# Nanobody variants against ribosomal protein uL18

The target was large ribosomal subunit protein uL18: MITKTSKNAARLKRHARVRAKLSGTPERPRLNVFRSNKHIYAQVIDDVNGVTLVSASTLDKDFNAENGSDTAAAAKVGELVAKRASEKGITNVVFDRGGYLYHGRVKALADAAREAGLEF

The starting nanobody, numbered sequentially along its chain, was: DVQLVESGGGLVQAGGSLRLSCAASGFDISDYNMYWGRQAPGKGREWVSGIYTLFGSIAYASSVKGRFTISRDNAKNTLYLQMNNLKPEDTALYYCARFYRSSGEPGTHYWGQGTQVTVSS

This is the structural model for those sequences.
Amino acid sequence: MITKTSKNAARLKRHARVRAKLSGTPERPRLNVFRSNKHIYAQVIDDVNGVTLVSASTLDKDFNAENGSDTAAAAKVGELVAKRASEKGITNVVFDRGGYLYHGRVKALADAAREAGLEF
Amino acid sequence: DVQLVESGGGLVQAGGSLRLSCAASGFDISDYNMYWGRQAPGKGREWVSGIYTLFGSIAYASSVKGRFTISRDNAKNTLYLQMNNLKPEDTALYYCARFYRSSGEPGTHYWGQGTQVTVSS
């Protein structure tokens, strides 16, 4: 994707470079994080076969819909995606923070995922 | 000091049942995500069943779902694994583990020494 804003273009270029080095396989799929203003999303992706193996987000009905945009919500999403991955026999992943910095909601999601059994 | 001590393993015929116990000390088991894992000879570690605090949920590996039941007794600070309809493929060293909480870096989980389960055909 090509953008015309310098800051957004820089972020997208940074994420594209990370994606070039980081690919999910069936044996070690990619844990991807995406966040919006109101929600946070996690996916475990097999890039070889082009499929999402499991996902979780603040939009799930299992999620208690408190606040979709804080660190507590991110932690719940992290635990939920890890539980769902474990049910499918997935423990080893490569983490893709989506070009975001490793703090705040992204860190809370990652910490909770590890605390629920994902290894990365 | 965190300690996890497994018991209840043994030799059992296929189709039989065993109940494993994991006595925990040094922490309250209700505050942590915990799981049972197993390691068969010459194979890697396999996650079997977990119990989670944020959602209060339980999960099982597909290979044991419907046959195994994880539970806990908070008064005894003990985690259990009821194993029914055992198969030779279930032969392994079974261990309980506590997931770590809150570090800035990947932590190490606490592990028991395990209890051997051997299922004869």

All structures and outcomes described here were predicted by a structural model, and none was verified by measurement.

1. The first candidate carried Y100→R in the nanobody's CDR3, where the tyrosine lay against the target's R114. The mutation was predicted to strengthen binding, and this became the running best. The arginine only grazed the target's R114 and E115, while the binder's N33 gained a contact with target A116. A positive charge may suit the nearby acidic E115, but such faint contacts do not fully explain the gain.

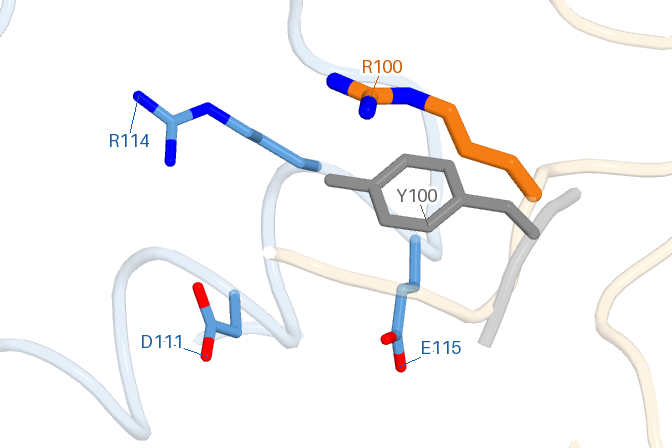
Y100→R beside target D111, R114 and E115, with the old side chain in gray, the new one in orange and target residues in blue. The close-ups each come from a single predicted structure, whose polar contacts are dashed; some don't hold up in repeat predictions, and the text doesn't count them.

2. Next came A59→V in CDR2, where the alanine rested against K83 and E87 on a target helix. The modelled interaction got much weaker, so alanine stayed. The model could not place this nanobody reliably on the target. Valine branches close to the backbone, and there may be room here for little more than a methyl group.

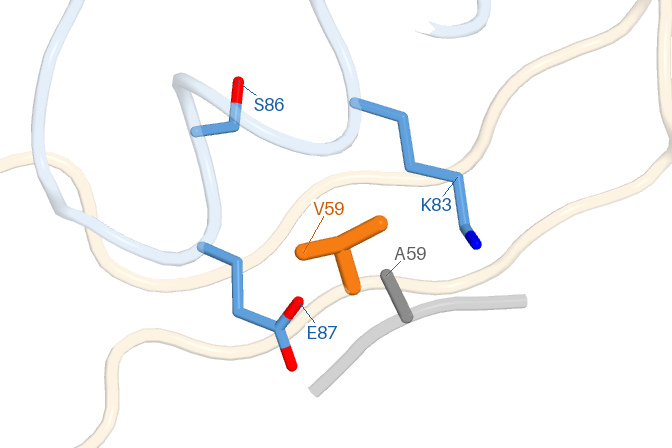
A59→V, shown with target K83, S86 and E87.

3. N33→H changed a CDR1 asparagine that hydrogen-bonded to the backbone of the target's E115 and touched both E115 and A116. By the model, this candidate was far less likely to bind than the running best, and it was dropped. No trustworthy bound arrangement emerged. Histidine can form hydrogen bonds too, but its larger ring probably could not reproduce the geometry of the amide.

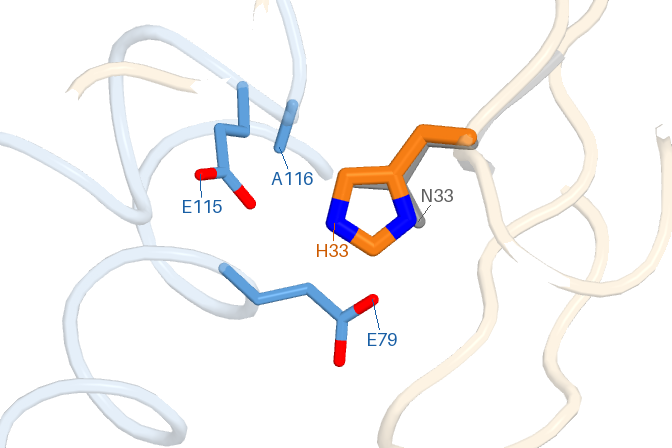
N33→H, with target E79, E115 and A116.

4. In CDR2, Y52→D replaced a tyrosine that bridged two target helices, touching E79 and K83 on one and A116 on the other. Predicted binding weakened sharply, and the tyrosine was retained. The variant had no dependable placement. Aspartate would remove the broad ring and bring a negative charge near the target's E79, and either change could have hurt.

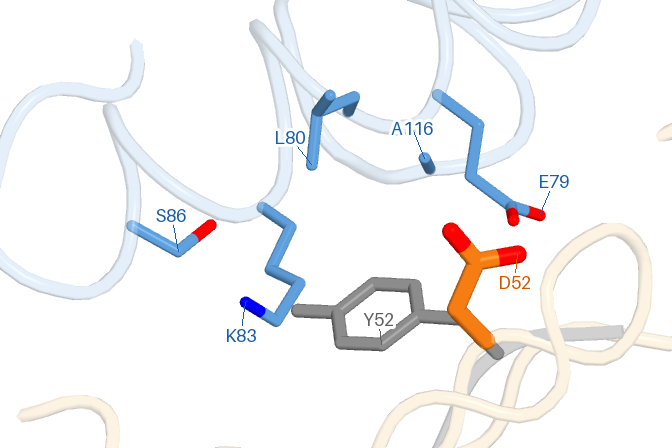
Y52→D laid onto the earlier design's pose, with target E79, K83 and A116.

5. The mutation F99→Y added a hydroxyl to a CDR3 ring that sat against the target's E115, A116 and G117, where a helix runs into a loop. The modelled interaction got stronger, and Y99 joined R100 in the running best. Tyrosine touched the same residues, so the contacts alone do not explain the improvement. Perhaps a polar tip suits this helix end while the ring preserves the fit.

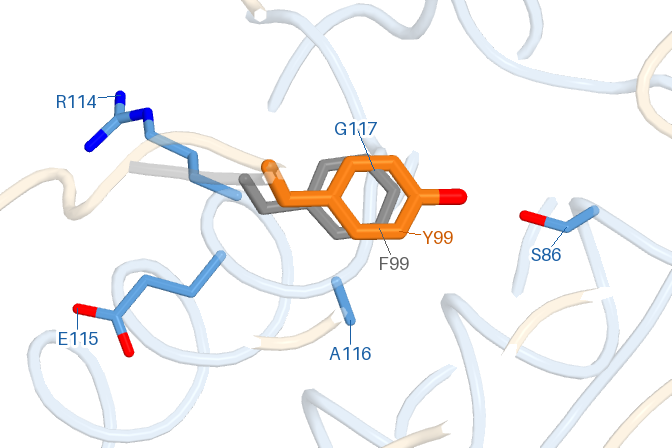
F99→Y beside target E115, A116 and G117.

6. L54→E altered a CDR2 leucine that touched the target's A75, K76 and E79 and hydrogen-bonded to E79 through its own backbone. This was predicted to weaken binding and was not kept. Glutamate preserved the backbone bond and the contacts with K76 and E79, but lost A75. Elsewhere, the binder's R101 lost its packing against target E115. Any attraction to K76 was probably outweighed by poorer nonpolar contact and repulsion from E79.

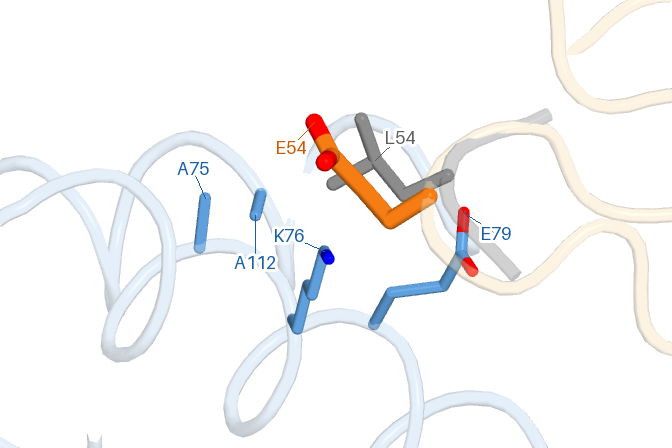
L54→E, with target A75, K76 and E79.

7. With Y99→W, a larger ring replaced the CDR3 tyrosine lying against target E115, A116 and G117. The model made this candidate much less likely to bind, and Y99 stayed. Tryptophan reached the same residues, but the binder's R101 no longer pressed against E115. The extra bulk may have disturbed the loop, although the contacts hardly account for so large a loss.

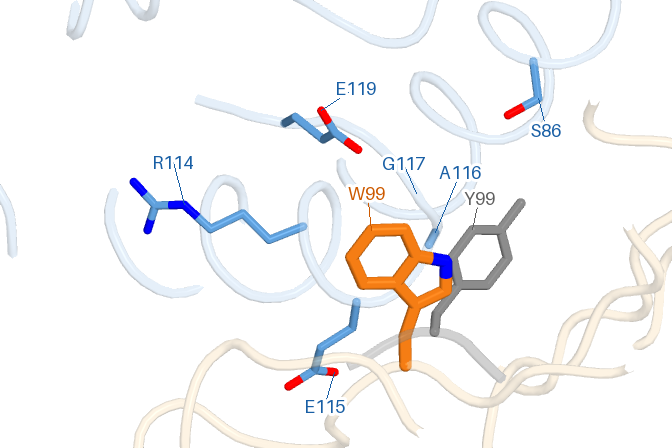
Y99→W, shown with target E115, A116, G117 and E119.

8. N33→V put a nonpolar side chain in place of the CDR1 asparagine, which bonded to the backbone of target E115 and touched A116. The modelled interaction became far weaker, leaving the running best unchanged. Valine still met A116, but the hydrogen bond was gone and the nanobody shifted on the target. That suggests the bond helped hold the two proteins in register.

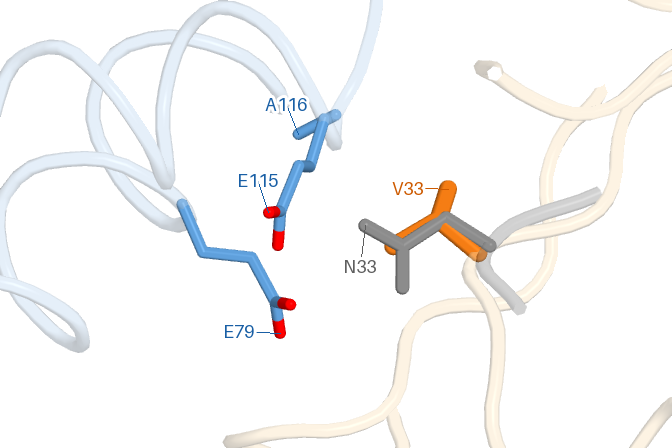
N33→V beside target E79, E115 and A116.

9. Y52→R placed a positive charge where the CDR2 tyrosine contacted target E79, K83 and A116. It was predicted to weaken binding greatly and was set aside. The model found no convincing way to dock the variant. Arginine might in principle pair with E79, but it would also lie near K83, and its flexible chain was probably a poor substitute for a flat aromatic ring.

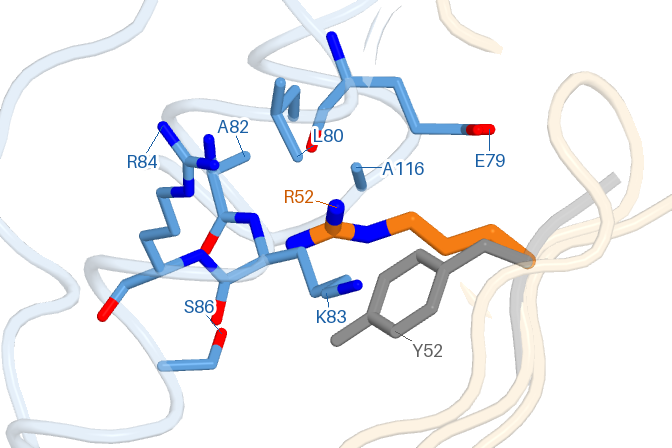
Y52→R laid onto the earlier design's pose, with target E79, K83, R84 and A116.

10. The candidate with N33→Y exchanged the CDR1 amide, which touched target A116 and bonded to the E115 backbone, for an aromatic ring. Binding became far less likely by the model, and the asparagine remained. The complex was too uncertain for new contacts to be read. Tyrosine was probably too long to make the same bond and too bulky for the space.

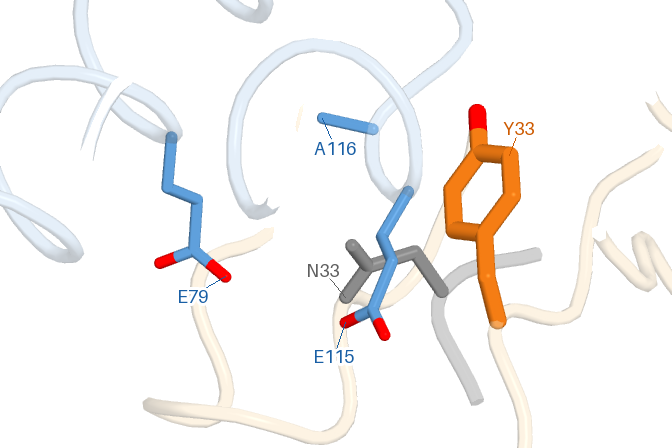
N33→Y, shown with target E79, E115 and A116.

11. Y99→K swapped the CDR3 ring covering target E115, A116 and G117 for a flexible, positively charged chain. A much weaker modelled interaction followed, so the mutation was discarded. Lysine kept only the contact with E115, and the binder's R101 lost its packing against that residue. An opposite charge apparently could not make up for the surface that a ring covered.

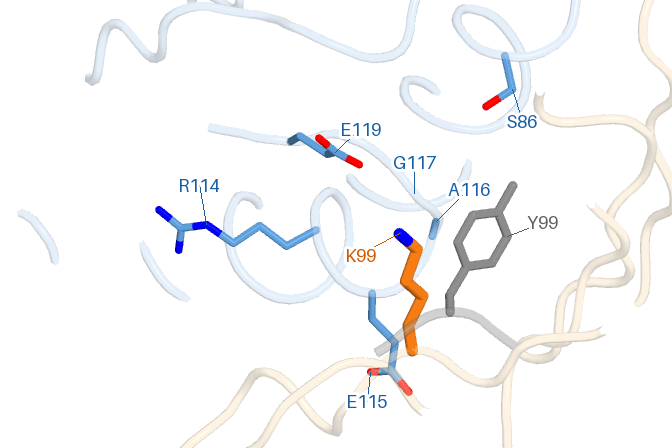
Y99→K, with target E115, A116, G117 and E119.

12. N33→S shortened the CDR1 side chain that reached the backbone of target E115 and leaned on A116. Predicted binding weakened, though less than with histidine, valine or tyrosine, and N33 was kept. Serine merely brushed the target's E79 and E115, without the hydrogen bond. A small polar residue seemed easier to accommodate here, yet too short to do the asparagine's job.

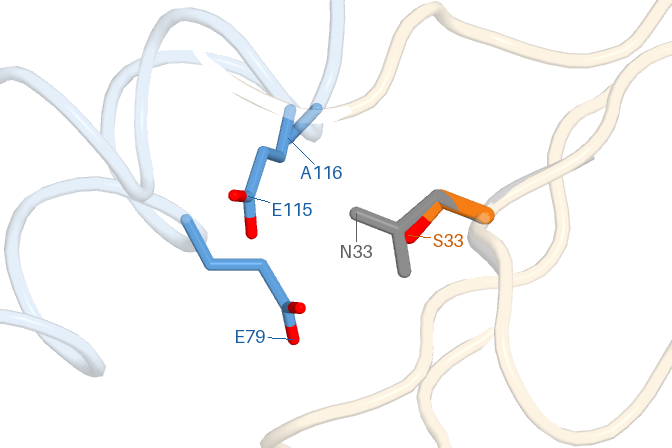
N33→S beside target E79, E115 and A116.

13. In Y52→N, a small neutral amide replaced the CDR2 ring spanning target E79, K83 and A116. By the model, the candidate was much less likely to bind, and it was not carried forward. Its position on the target could not be settled. Since acidic, basic and neutral replacements all fared badly, loss of the tyrosine's ring is a more plausible common cause than charge.

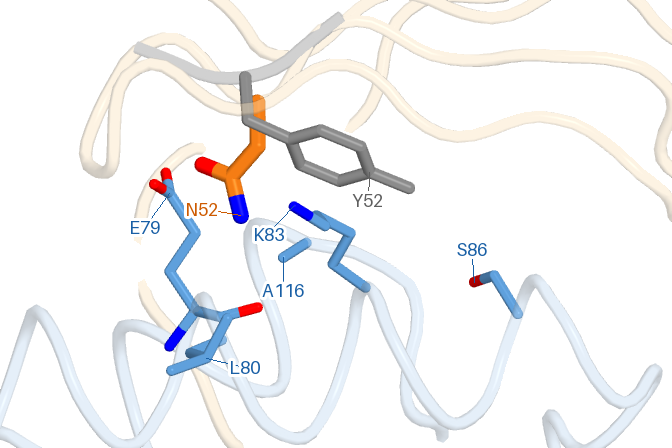
Y52→N laid onto the earlier design's pose, with target E79, K83 and A116.

14. F55→L changed a CDR2 phenylalanine that touched target F63, K76 and L80 and made a backbone hydrogen bond to E79. It was predicted to strengthen binding, and L55 entered the running best alongside Y99 and R100. Leucine gave up F63 but kept the other contacts and the bond. In CDR3, the binder's S102 gained contact with target D111, while R101 eased away from target E115. The smaller hydrophobic side chain may have let the nanobody seat itself better.

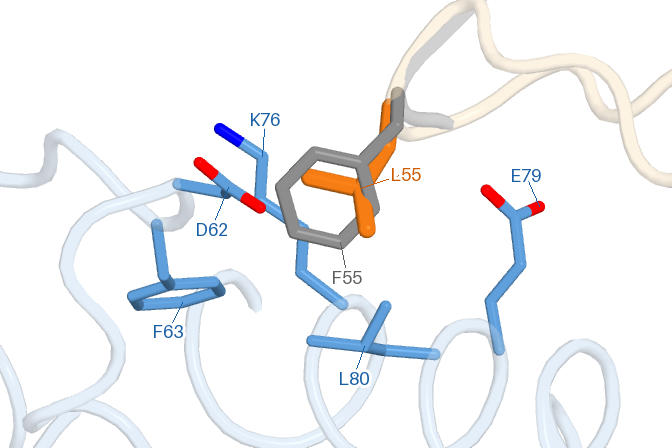
F55→L, shown with target F63, K76, E79 and L80.

15. R101→H replaced a CDR3 arginine that by then made only glancing contact with target E115. The modelled interaction was essentially unchanged, and the running best kept arginine. Histidine skimmed E115 just as lightly, which suggests that neither side chain contributed much in this design.

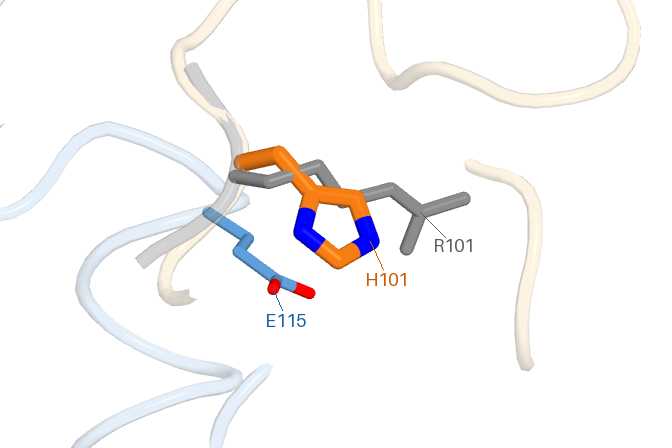
R101→H beside target E115.

16. S102→G removed the side chain of a CDR3 serine that touched target D111 and E115 and hydrogen-bonded to E115 through its backbone. The candidate was about as likely to bind, by the model, and serine stayed. Glycine lost the packing but kept the bond. Meanwhile, the binder's N33 gained a hydrogen bond to target E79, and its R101 settled against target E115. These gains may have offset the loss.

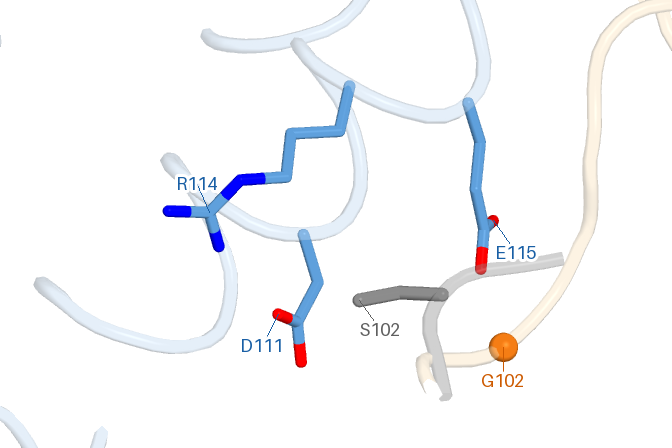
S102→G, with target D111, R114 and E115.

The best design overall was candidate 14, which carried F55→L + F99→Y + Y100→R and was predicted to bind much more strongly than the starting nanobody, with a confidently modelled interface.

Its sequence was: DVQLVESGGGLVQAGGSLRLSCAASGFDISDYNMYWGRQAPGKGREWVSGIYTLLGSIAYASSVKGRFTISRDNAKNTLYLQMNNLKPEDTALYYCARYRRSSGEPGTHYWGQGTQVTVSS

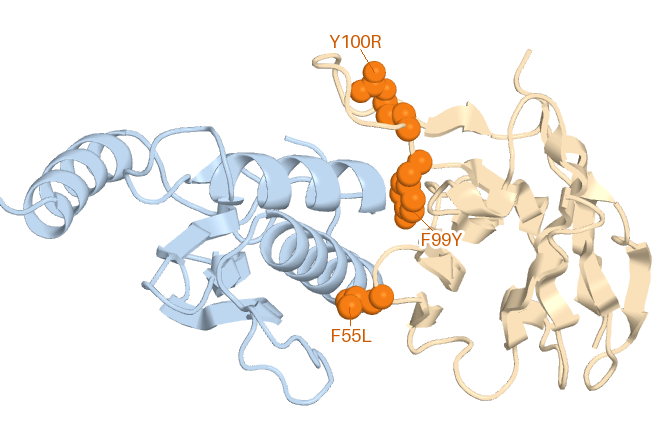
The whole final complex, with the target in pale blue, the binder in pale orange and the side chains that differ from the start as orange spheres.

The predictions favored a binder that lay across two helical stretches of uL18, A75 to E87 and D111 to A116. CDR2 covered the first, with the backbones of T53, L54 and L55 hydrogen-bonding to target E79. Leucine was preferred to glutamate at binder position 54 and to phenylalanine at 55, and a small alanine was preferred to valine at 59. The binder's S57 touched target K83, and its framework W47 met target S86 and E87, though neither was varied.

Across to the second helix, the model favored tyrosine at binder position 52 as a bridge, asparagine at 33 to reach the backbone of target E115, and a single aromatic ring at 99, preferably tyrosine, over the helix end. Arginine did better than tyrosine at 100 despite making little contact, while 101 tolerated histidine and 102 tolerated glycine. By these predictions, the changes to avoid in the binder were losing the ring at 52, replacing the amide at 33, adding bulk at 59, placing an acid at 54, and putting either a larger ring or a charged chain at 99.